# Side-chain replacements in an antibody against UPF0102 protein EBY57_06105

The target is UPF0102 protein EBY57_06105 from Actinomycetota.

Target sequence: MADSYRRGVLAERRVALNYQRCGFVVLERNWRCRAGELDLIVARDSTLVIVEVKWRRSAHFGGPAAAVTETKQSRMRAATAIWLAEHPEWSQRDDVAMRFDVAAVTGGEINILESAF

Starting Fv, with heavy (HC) and light (LC) chains each numbered sequentially: VH: EVQLVESGGALVQPGRSLRLSCAASGFTGGDIYSHWVRQAPGKGLEWVSGISDDGSLTGYADSVKGRFTISRDNAKNSLYLQVNSLRAEDTALYYCVKEEFSPDDDTGEYHFSGYWGQGTLVTVSS VL: DIVMTQFPLSLPVTPGEPASISCRSSQSVMLGDLANLLDWYLQKPGQSPQLLIYLASTRASGVPDRFSGSGSGTDFTLKISRVEAEDVGVYYCMQLVTGDTFGQGTRLEIK

Folding the sequences together gives this model.
């Protein structure tokens, strides 16, 4: 079993719990579409958050929160558009605040960059 | 090798029903959406119906709502279309379409593919 | 429903020359300022359709670099930089915002 896969699953679980402790509910985990995969979609009241979870081996010495490439950002926006097309209960609301967060997980530390892009 | 094999098309009289089937094999990636798309002889493409990978979301073209029902059986890797109250305008070659993605192990990027079968012909004639 | 209109409906091209096919939607297919939900398909003679471009500009796997897609909102273009004999067929655009609808098709022919 690949060690990086297992650590990625654990990282996503920890990040999900972090948002839940802040009052968010998890709407999607590892949601897939033609544009790719969204790690987490969480919501609280009228706030919708799409979260990219970046797990890194400590071989890079816990560098800054990992940047999401322009290509990945574009893919995440496209995947979110597809999700919204399938969920009119969200896409038809006028009061939704949407953001894209990056959760960087290095070892046992979680760093959330809200509205990272 | 990816294969999609449709079956169930026939020549029938108006008002009759058919069940179209699509058996999938050779897929190694993650399933996304599956669709039925039809093409009347000498005409363009018309989307008929779609279903999500777990069956929780379905959609239908206005021309078939209430008459057609899409379903899937993931244990059998099969997609179905129940076509009821057939009309002359339903005459078409019916394609099974499956969408798949596979993550790239090296980069974490995705490879999206849409696979189409050869189609099964439904002819509605009195 | 979103109506997809293609033009031209017939496009004769000399091999080696560029080709351009337009698709217009009756409503924006740019959902939420996030992405354009638009596909391009090619159906070669006697074959099933194949996906060329998705999300308006992303080439599907195995599609040659001579194919490119552009546009946003309601107006979209598929370009072939240098037409080859194997490119003949009918090109369709399709929107995925609501009810997944195809354009009427553009037949590309060698003149």
């Amino acid at each position: 079993m690949a060690d990086s896969y297992r650590r990625g699953v654990l990282a996503e679980r920890r990040v999900a719990l972090n948002y839940q402790r802040c009052g968010f509910v998890v709407l999607e985990r590892n949601w897939r579409c033609r544009a790719g995969e969204l790690d987490l979609i969480v919501a609280r009241d009228s706030t919708l958050v799409i979260v990219e979870v970046k797990w890194r081996r400590s071989a890079h010495f816990g560098g800054p929160a990992a940047a999401v490439t322009e290509t990945k950002q574009s893919r995440m926006r496209a995947a979110t558009a597809i999700w919204l097309a399938e969920h009119p209960e969200w896409s038809q609301r006028d009061d939704v605040a949407m953001r894209f967060d990056v959760a960087a997980v290095t070892g046992g530390e979680i760093n959330i960059l809200e509205s990272a892009f | 090798e990816v294969q999609l094999v449709e079956s169930g098309g026939a020549l029938v009289q108006p008002g009759r029903s058919l069940r179209l089937s699509c058996a999938a094999s050779g897929f190694t990636g993650g399933d996304i959406y599956s669709h039925w798309v039809r093409q009347a002889p000498g005409k363009g493409l018309e989307w008929v119906s779609g279903i999500s990978d777990d069956g929780s979301l379905t959609g239908y073209a206005d021309s078939v709502k209430g008459r057609f029902t899409i379903s899937r059986d993931n244990a059998k890797n099969s997609l179905y279309l129940q076509v009821n109250s057939l009309r002359a305008e339903d005459t078409a070659l019916y394609y099974c379409v499956k969408e798949e993605f596979s993550p790239d192990d090296d980069t974490g990027e995705y490879h999206f593919s849409g696979y189409w079968g050869q189609g099964t012909l439904v002819t509605v004639s009195s | 429903d979103i109506v997809m209109t293609q033009f031209p409906l017939s496009l004769p091209v000399t091999p080696g020359e560029p080709a351009s096919i337009s698709c217009r939607s009756s409503q924006s297919v740019m959902l939420g300022d996030l992405a354009n939900l638009l596909d391009w398909y090619l159906q070669k003679p006697g074959q099933s359709p194949q996906l060329l471009i998705y999300l308006a500009s992303t080439r599907a796997s195995g599609v040659p670099d001579r194919f490119s897609g552009s546009g946003s909102g309601t107006d979209f273009t598929l370009k072939i930089s240098r037409v080859e004999a194997e490119d003949v067929g009918v090109y369709y655009c399709m929107q995925l915002v609501t009810g997944d609808t195809f354009g009427q098709g553009t037949r590309l022919e060698i003149k």

All structures here are predictions, and each effect comes from comparing modelled interfaces rather than from measurement.

## Step 1: HC F112W + LC L34W

The starting design is the first baseline. HC Phe112 in CDR-H3 rests against target Arg34, while LC Leu34 in CDR-L1 touches the target's helical Arg77, Thr80 and Ala81 and its strand residues Met98 and Phe100. Both become tryptophan.

The modelled interface deteriorates, and the baseline stays. The variant has no reliable placement on the target. An indole may be too bulky at either site, but the two effects cannot be separated.

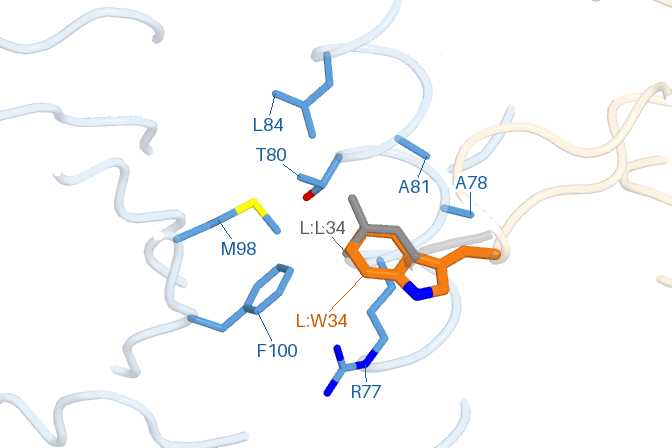
LC L34W near target Arg77, Thr80, Ala81, Met98 and Phe100, with the old side chain gray, the new one orange and target residues blue. Only one of the repeated predictions is pictured each time, with dashes for its possible hydrogen bonds; some don't hold up in repeat predictions, and the text doesn't count them.

## Step 2: HC F112V

Valine replaces the HC Phe112 ring that lies against target Arg34.

The predicted effect is negative, so phenylalanine stays. Again the binding arrangement is uncertain. An aromatic face suits arginine's flat, charged end, and a short branched side chain may be a poorer partner.

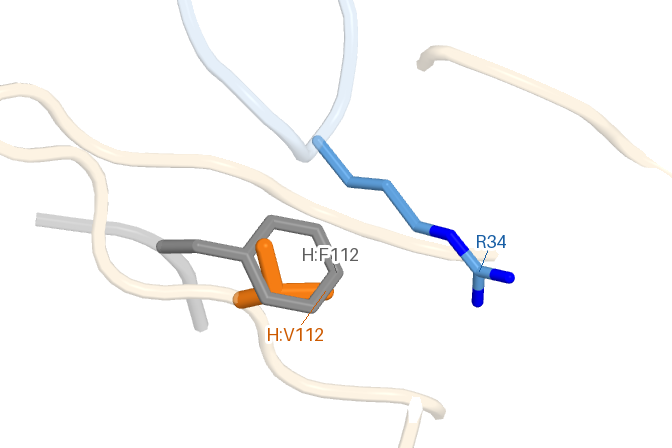
HC F112V beside target Arg34.

## Step 3: HC L57R

HC Leu57 in CDR-H2, which touches target Glu86, becomes arginine.

The modelled interface improves, and this variant becomes the baseline. HC Arg57 hydrogen-bonds to the backbone of target Glu86 and to His87, which it also lies against. Its reach and hydrogen-bond donors probably suit this polar helix end better than leucine does. Elsewhere, HC Tyr110 gains contact with target Arg75 and loses its hydrogen bond to Glu37.

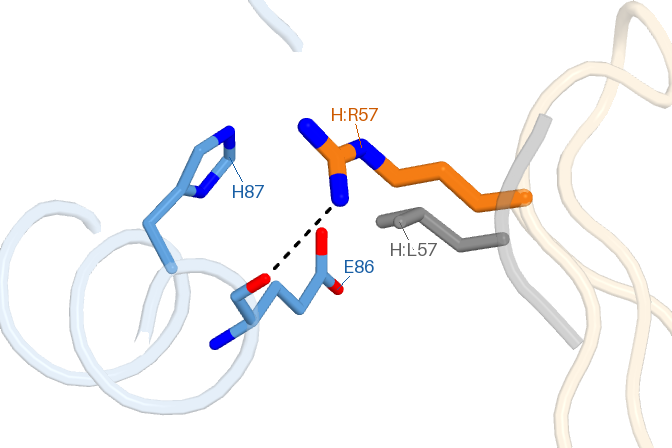
HC L57R with target Glu86 and His87.

## Step 4: HC Y33R

Arginine replaces HC Tyr33, a CDR-H1 residue with no consistent target contact.

The predicted effect is strongly positive, and the replacement joins HC L57R in the baseline. HC Arg33 lies against target Glu86 and forms a salt bridge with it. Giving that carboxylate a positive partner is the likely source of the gain, which comes even as HC Tyr110 loses contact with target Gly36 and Arg75.

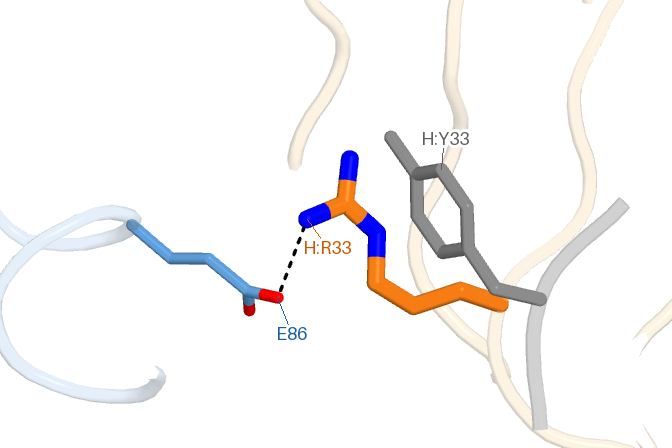
HC Y33R with target Glu86.

## Step 5: HC F112V + LC A35P

Valine replaces HC Phe112, next to target Arg34, and proline replaces LC Ala35, which touches target Ala78 from CDR-L1.

The modelled interface deteriorates, and neither is kept. This time HC Val112 holds contact with target Arg34, which HC Ile32 also reaches. LC Pro35 touches target Arg77 and Ala78, while LC Leu31 loses Ala81. The missing aromatic ring, a stiffer loop or both could be responsible.

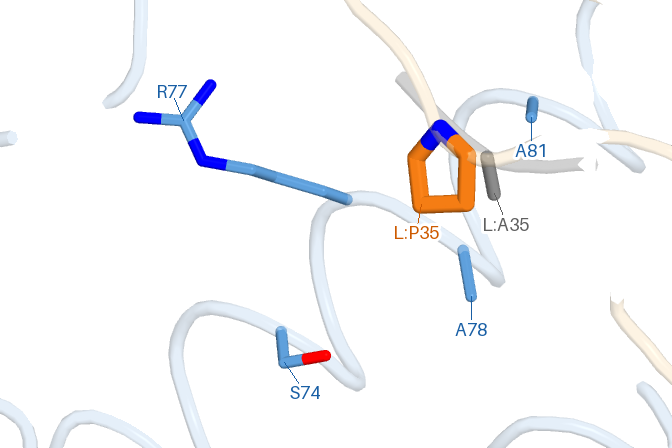
LC A35P near target Ser74, Arg77, Ala78 and Ala81.

## Step 6: LC A35P

LC Ala35, opposite target Ala78, becomes proline with no accompanying change.

Here too the predicted effect is negative, and alanine stays. Proline adds contact with target Arg77, but LC Leu31 loses target Ala81 and LC Leu34 loses target Phe100. Its constrained backbone may keep the neighbouring leucines from seating fully.

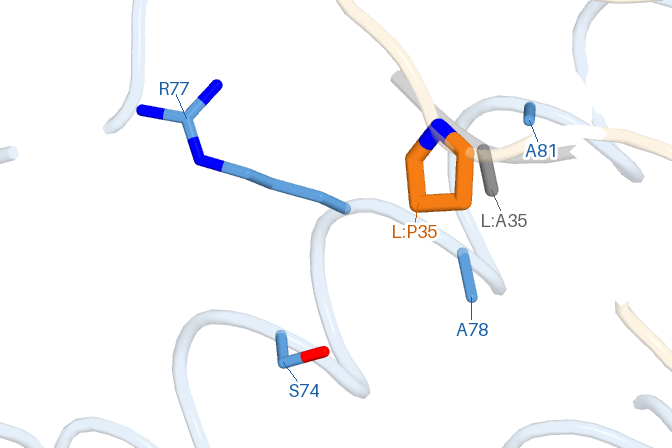
LC A35P alongside target Ser74, Arg77, Ala78 and Ala81.

## Step 7: HC G29S

Serine replaces HC Gly29, which makes no lasting target contact from CDR-H1.

The modelled interface is essentially unchanged, as is the baseline. Serine finds no partner either, probably because it is too far away. HC Arg33 loses some close contact with target Glu86 but keeps the salt bridge.

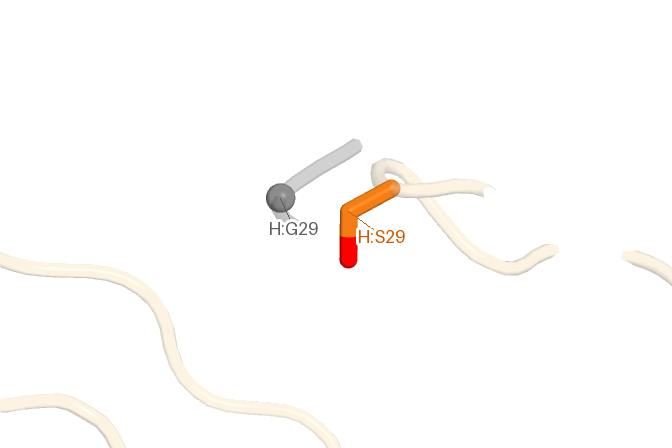
HC G29S, with no target residue near enough to draw.

## Step 8: HC F101S + LC T58W

HC Phe101 in CDR-H3, which touches target Arg32 and Gly36, becomes serine. LC Thr58 in CDR-L2, which only grazes target Arg75, becomes tryptophan.

The predicted effect is neutral, and the pair is set aside. HC Ser101 merely brushes target Cys33, whereas LC Trp58 lies against target Ala35 and Arg75. A loss and a gain may cancel, or neither site may matter much.

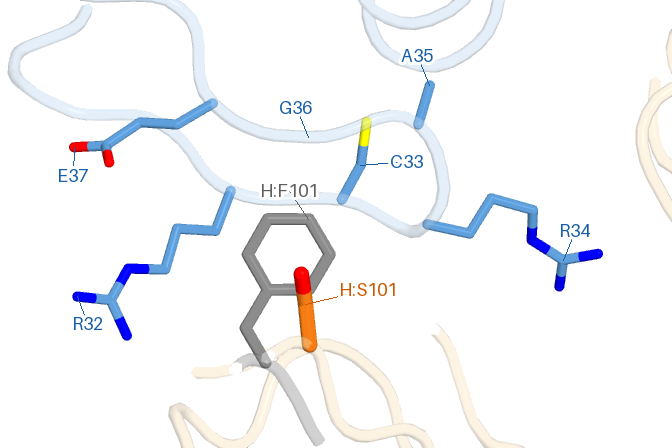
HC F101S near the target stretch from Arg32 to Glu37.

## Step 9: LC L31Y + LC L34E

In CDR-L1, tyrosine replaces LC Leu31, which covers target Ala81, Leu84 and Ala85. Glutamate replaces LC Leu34, which spans the patch from the target helix to Met98 and Phe100.

The modelled interface deteriorates sharply, and both leucines stay. No dependable complex is predicted. A carboxylate among largely nonpolar groups would be costly even with target Arg77 nearby, and tyrosine may crowd the helix, though neither effect is isolated.

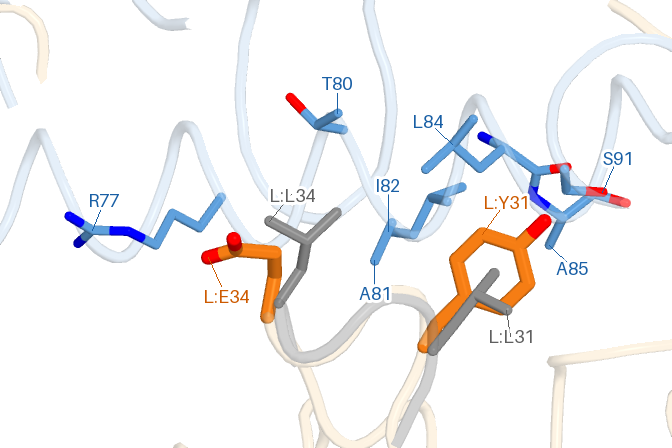
LC L31Y + LC L34E laid onto the baseline pose, near target Arg77, Thr80, Ala81, Leu84 and Ala85.

## Step 10: HC F101Y + LC L34R

HC Phe101, against target Arg32 and Gly36, becomes tyrosine. LC Leu34, on the patch that includes target Arg77, Met98 and Phe100, becomes arginine.

The predicted effect is strongly negative, leaving the baseline in place. HC Tyr101 hydrogen-bonds to target Arg32, but LC Arg34 keeps only target Arg77, a like charge. The binder shifts, and HC Arg33 loses its salt bridge to target Glu86 and ends up near target Arg34. Lost nonpolar contact and charge repulsion are plausible causes, although the tyrosine's share is unknown.

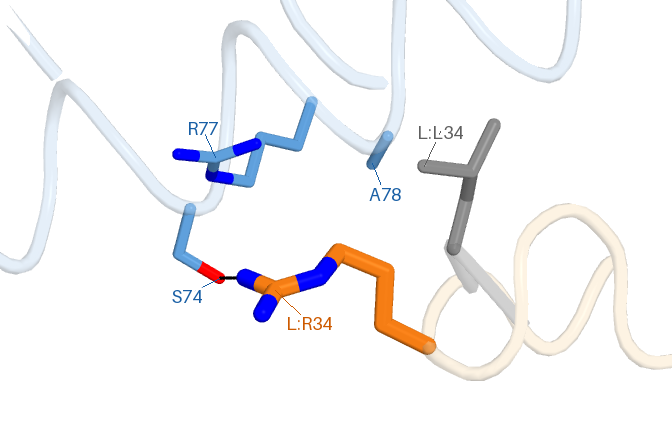
LC L34R near target Ser74, Arg77 and Ala78, with the old binder laid onto the new pose.

## Step 11: LC L34T + LC V97L

Threonine replaces LC Leu34 on the same helix-and-strand patch, and leucine replaces LC Val97, which skims target Ala85 from CDR-L3.

The modelled interface deteriorates greatly, and both are dropped. LC Thr34 touches only target Arg77, and LC Leu97 has no regular partner. HC Arg33 again loses target Glu86 and approaches target Arg34, while LC Leu31 trades target Leu84 for Ile82. These paired changes prove nothing singly, but the repeated pattern suggests that LC Leu34 anchors the whole arrangement.

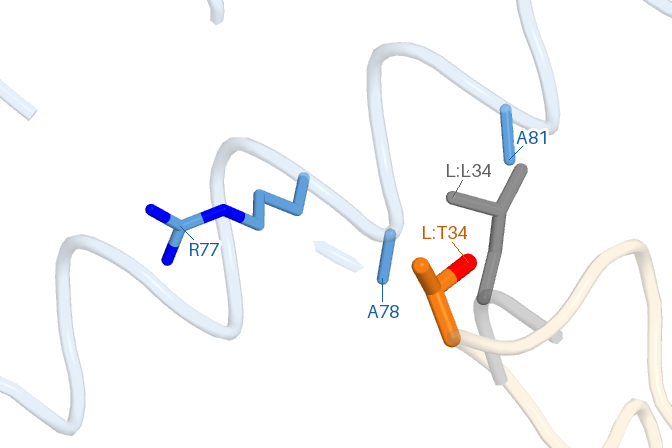
LC L34T near target Arg77, Ala78 and Ala81, with the old binder laid onto the new pose.

## Step 12: LC L37Q

LC Leu37 in CDR-L1, which rests on target Ala81 and Ile82, becomes glutamine.

This single replacement has a large negative predicted effect and is not kept. LC Gln37 retains target Ile82 but loses Ala81, and LC Leu96 gains contact with target Arg34. The likely cost is a polar amide placed against a nonpolar helix face with no hydrogen bond to the target in return.

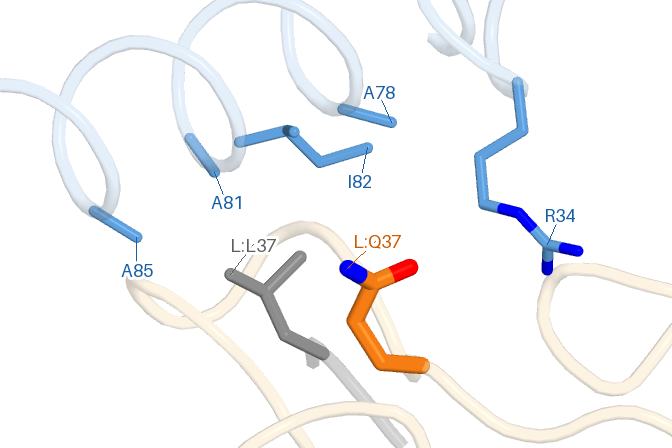
LC L37Q among target Arg34, Ala78, Ala81, Ile82 and Ala85.

## Step 13: LC L37F + LC L96A

Phenylalanine replaces LC Leu37 over target Ala81 and Ile82. Alanine replaces LC Leu96, which lightly touches target Arg34 and Ala85 from CDR-L3.

The modelled interface deteriorates severely, so the baseline holds. The variant cannot be placed with confidence. LC position 37 may need leucine's shape as well as its hydrophobicity, but trimming LC Leu96 could also remove support.

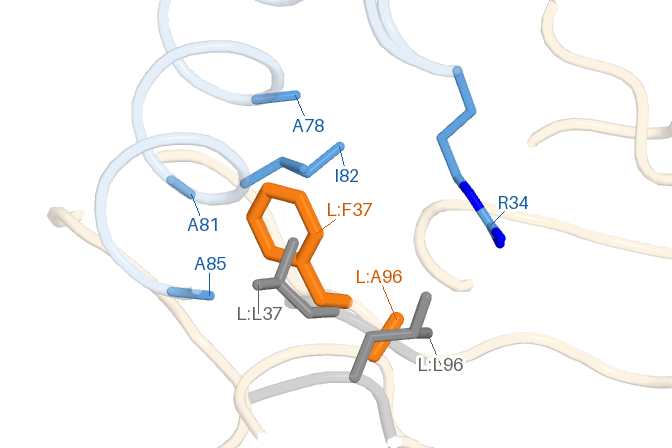
LC L37F + LC L96A laid onto the baseline pose, near target Arg34, Ala81, Ile82 and Ala85.

## Step 14: HC F101S

Serine alone replaces HC Phe101, the ring against target Arg32 and Gly36.

The predicted effect is negligible, and the baseline keeps phenylalanine. HC Ser101 only brushes target Cys33, while HC Tyr110 regains target Gly36. The ring appears dispensable, which also suggests that LC T58W adds little in step 8.

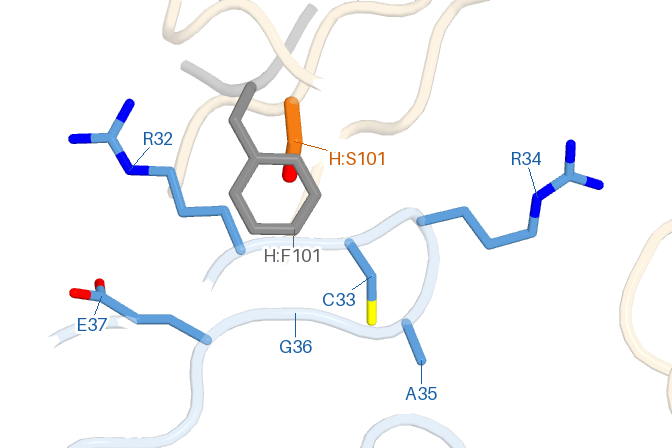
HC F101S beside target Arg32, Cys33, Arg34 and Gly36.

## Step 15: LC V97K

LC Val97, in marginal contact with target Ala85, becomes lysine.

The modelled interface stays about the same, and valine is retained. Lysine touches target Ala85 just as lightly, and LC Leu31 loses target Ala81 at no evident cost. This peripheral position seems tolerant, pointing to LC L34T as the likelier cause of the decline in step 11.

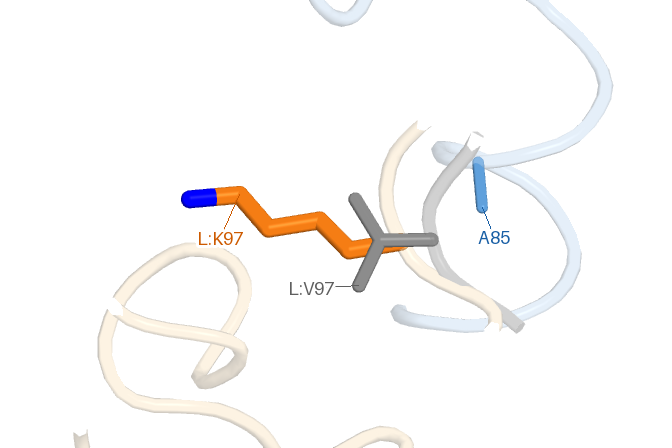
LC V97K near target Ala85.

## Step 16: LC G32F + LC L55F

Phenylalanine replaces both LC Gly32, which has no stable target contact in CDR-L1, and LC Leu55, which touches target Ala35 and Ala78 from CDR-L2.

The predicted effect is positive, and both enter the baseline. LC Phe32 reaches target Leu84, Ser91 and Met98. LC Phe55 keeps the leucine's partners and adds target Arg34 and Ile82, while LC Leu31 gives up target Ala81. Broader nonpolar coverage probably explains the gain, but neither ring can be credited alone.

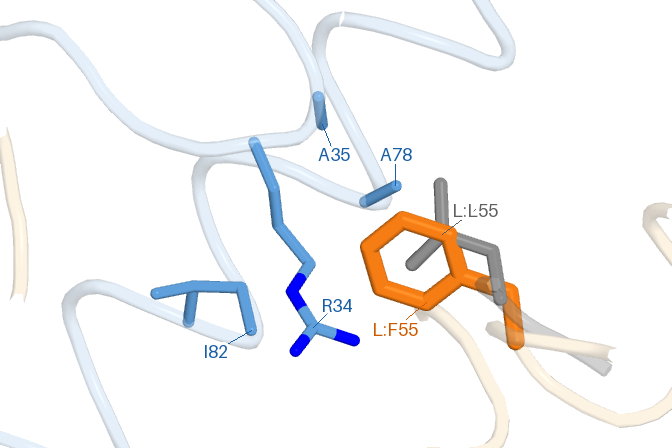
LC L55F among target Arg34, Ala35, Ala78 and Ile82.

## HC Y33R + HC L57R + LC G32F + LC L55F

The best design overall carries these four replacements. Its modelled interface is confidently predicted and greatly improved over the start. In this complex, HC Arg57 also forms a salt bridge with target Glu89.

Final sequence: VH: EVQLVESGGALVQPGRSLRLSCAASGFTGGDIRSHWVRQAPGKGLEWVSGISDDGSRTGYADSVKGRFTISRDNAKNSLYLQVNSLRAEDTALYYCVKEEFSPDDDTGEYHFSGYWGQGTLVTVSS VL: DIVMTQFPLSLPVTPGEPASISCRSSQSVMLFDLANLLDWYLQKPGQSPQLLIYFASTRASGVPDRFSGSGSGTDFTLKISRVEAEDVGVYYCMQLVTGDTFGQGTRLEIK

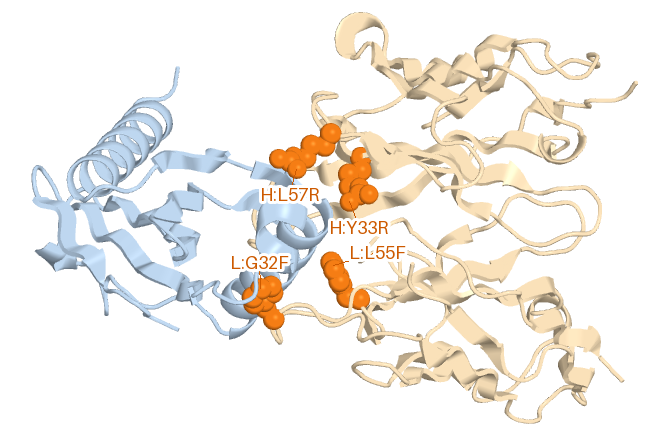
The whole final complex, with the target pale blue, the binder pale orange and the side chains that differ from the start as orange spheres.

## What the predictions favor for this target

The predictions favor nonpolar side chains along the target helix from Arg77 to Ala85 and over neighbouring Met98 and Phe100. LC Leu34 and LC Leu37 appear central, supported by LC Leu31 and a small LC Ala35. Phenylalanines at LC positions 32 and 55, tested only together, extend this coverage.

At the helix end, target Glu86, His87 and Glu89 favor long, positively charged hydrogen-bond donors, with HC Arg33 giving the largest predicted gain and HC Arg57 a further one. Target Arg34 is held by salt bridges from HC Glu99 and LC Asp39, neither of which is varied here, and by HC Phe112, where the ring is preferred to valine.

The models argue against a polar amide at LC 37 and proline at LC 35. Every variant that puts a charged, small polar or much larger residue at LC 34 also fares worse, though always alongside a second replacement. HC 29, HC 101 and LC 97 tolerate the single replacements tried, with no predicted benefit.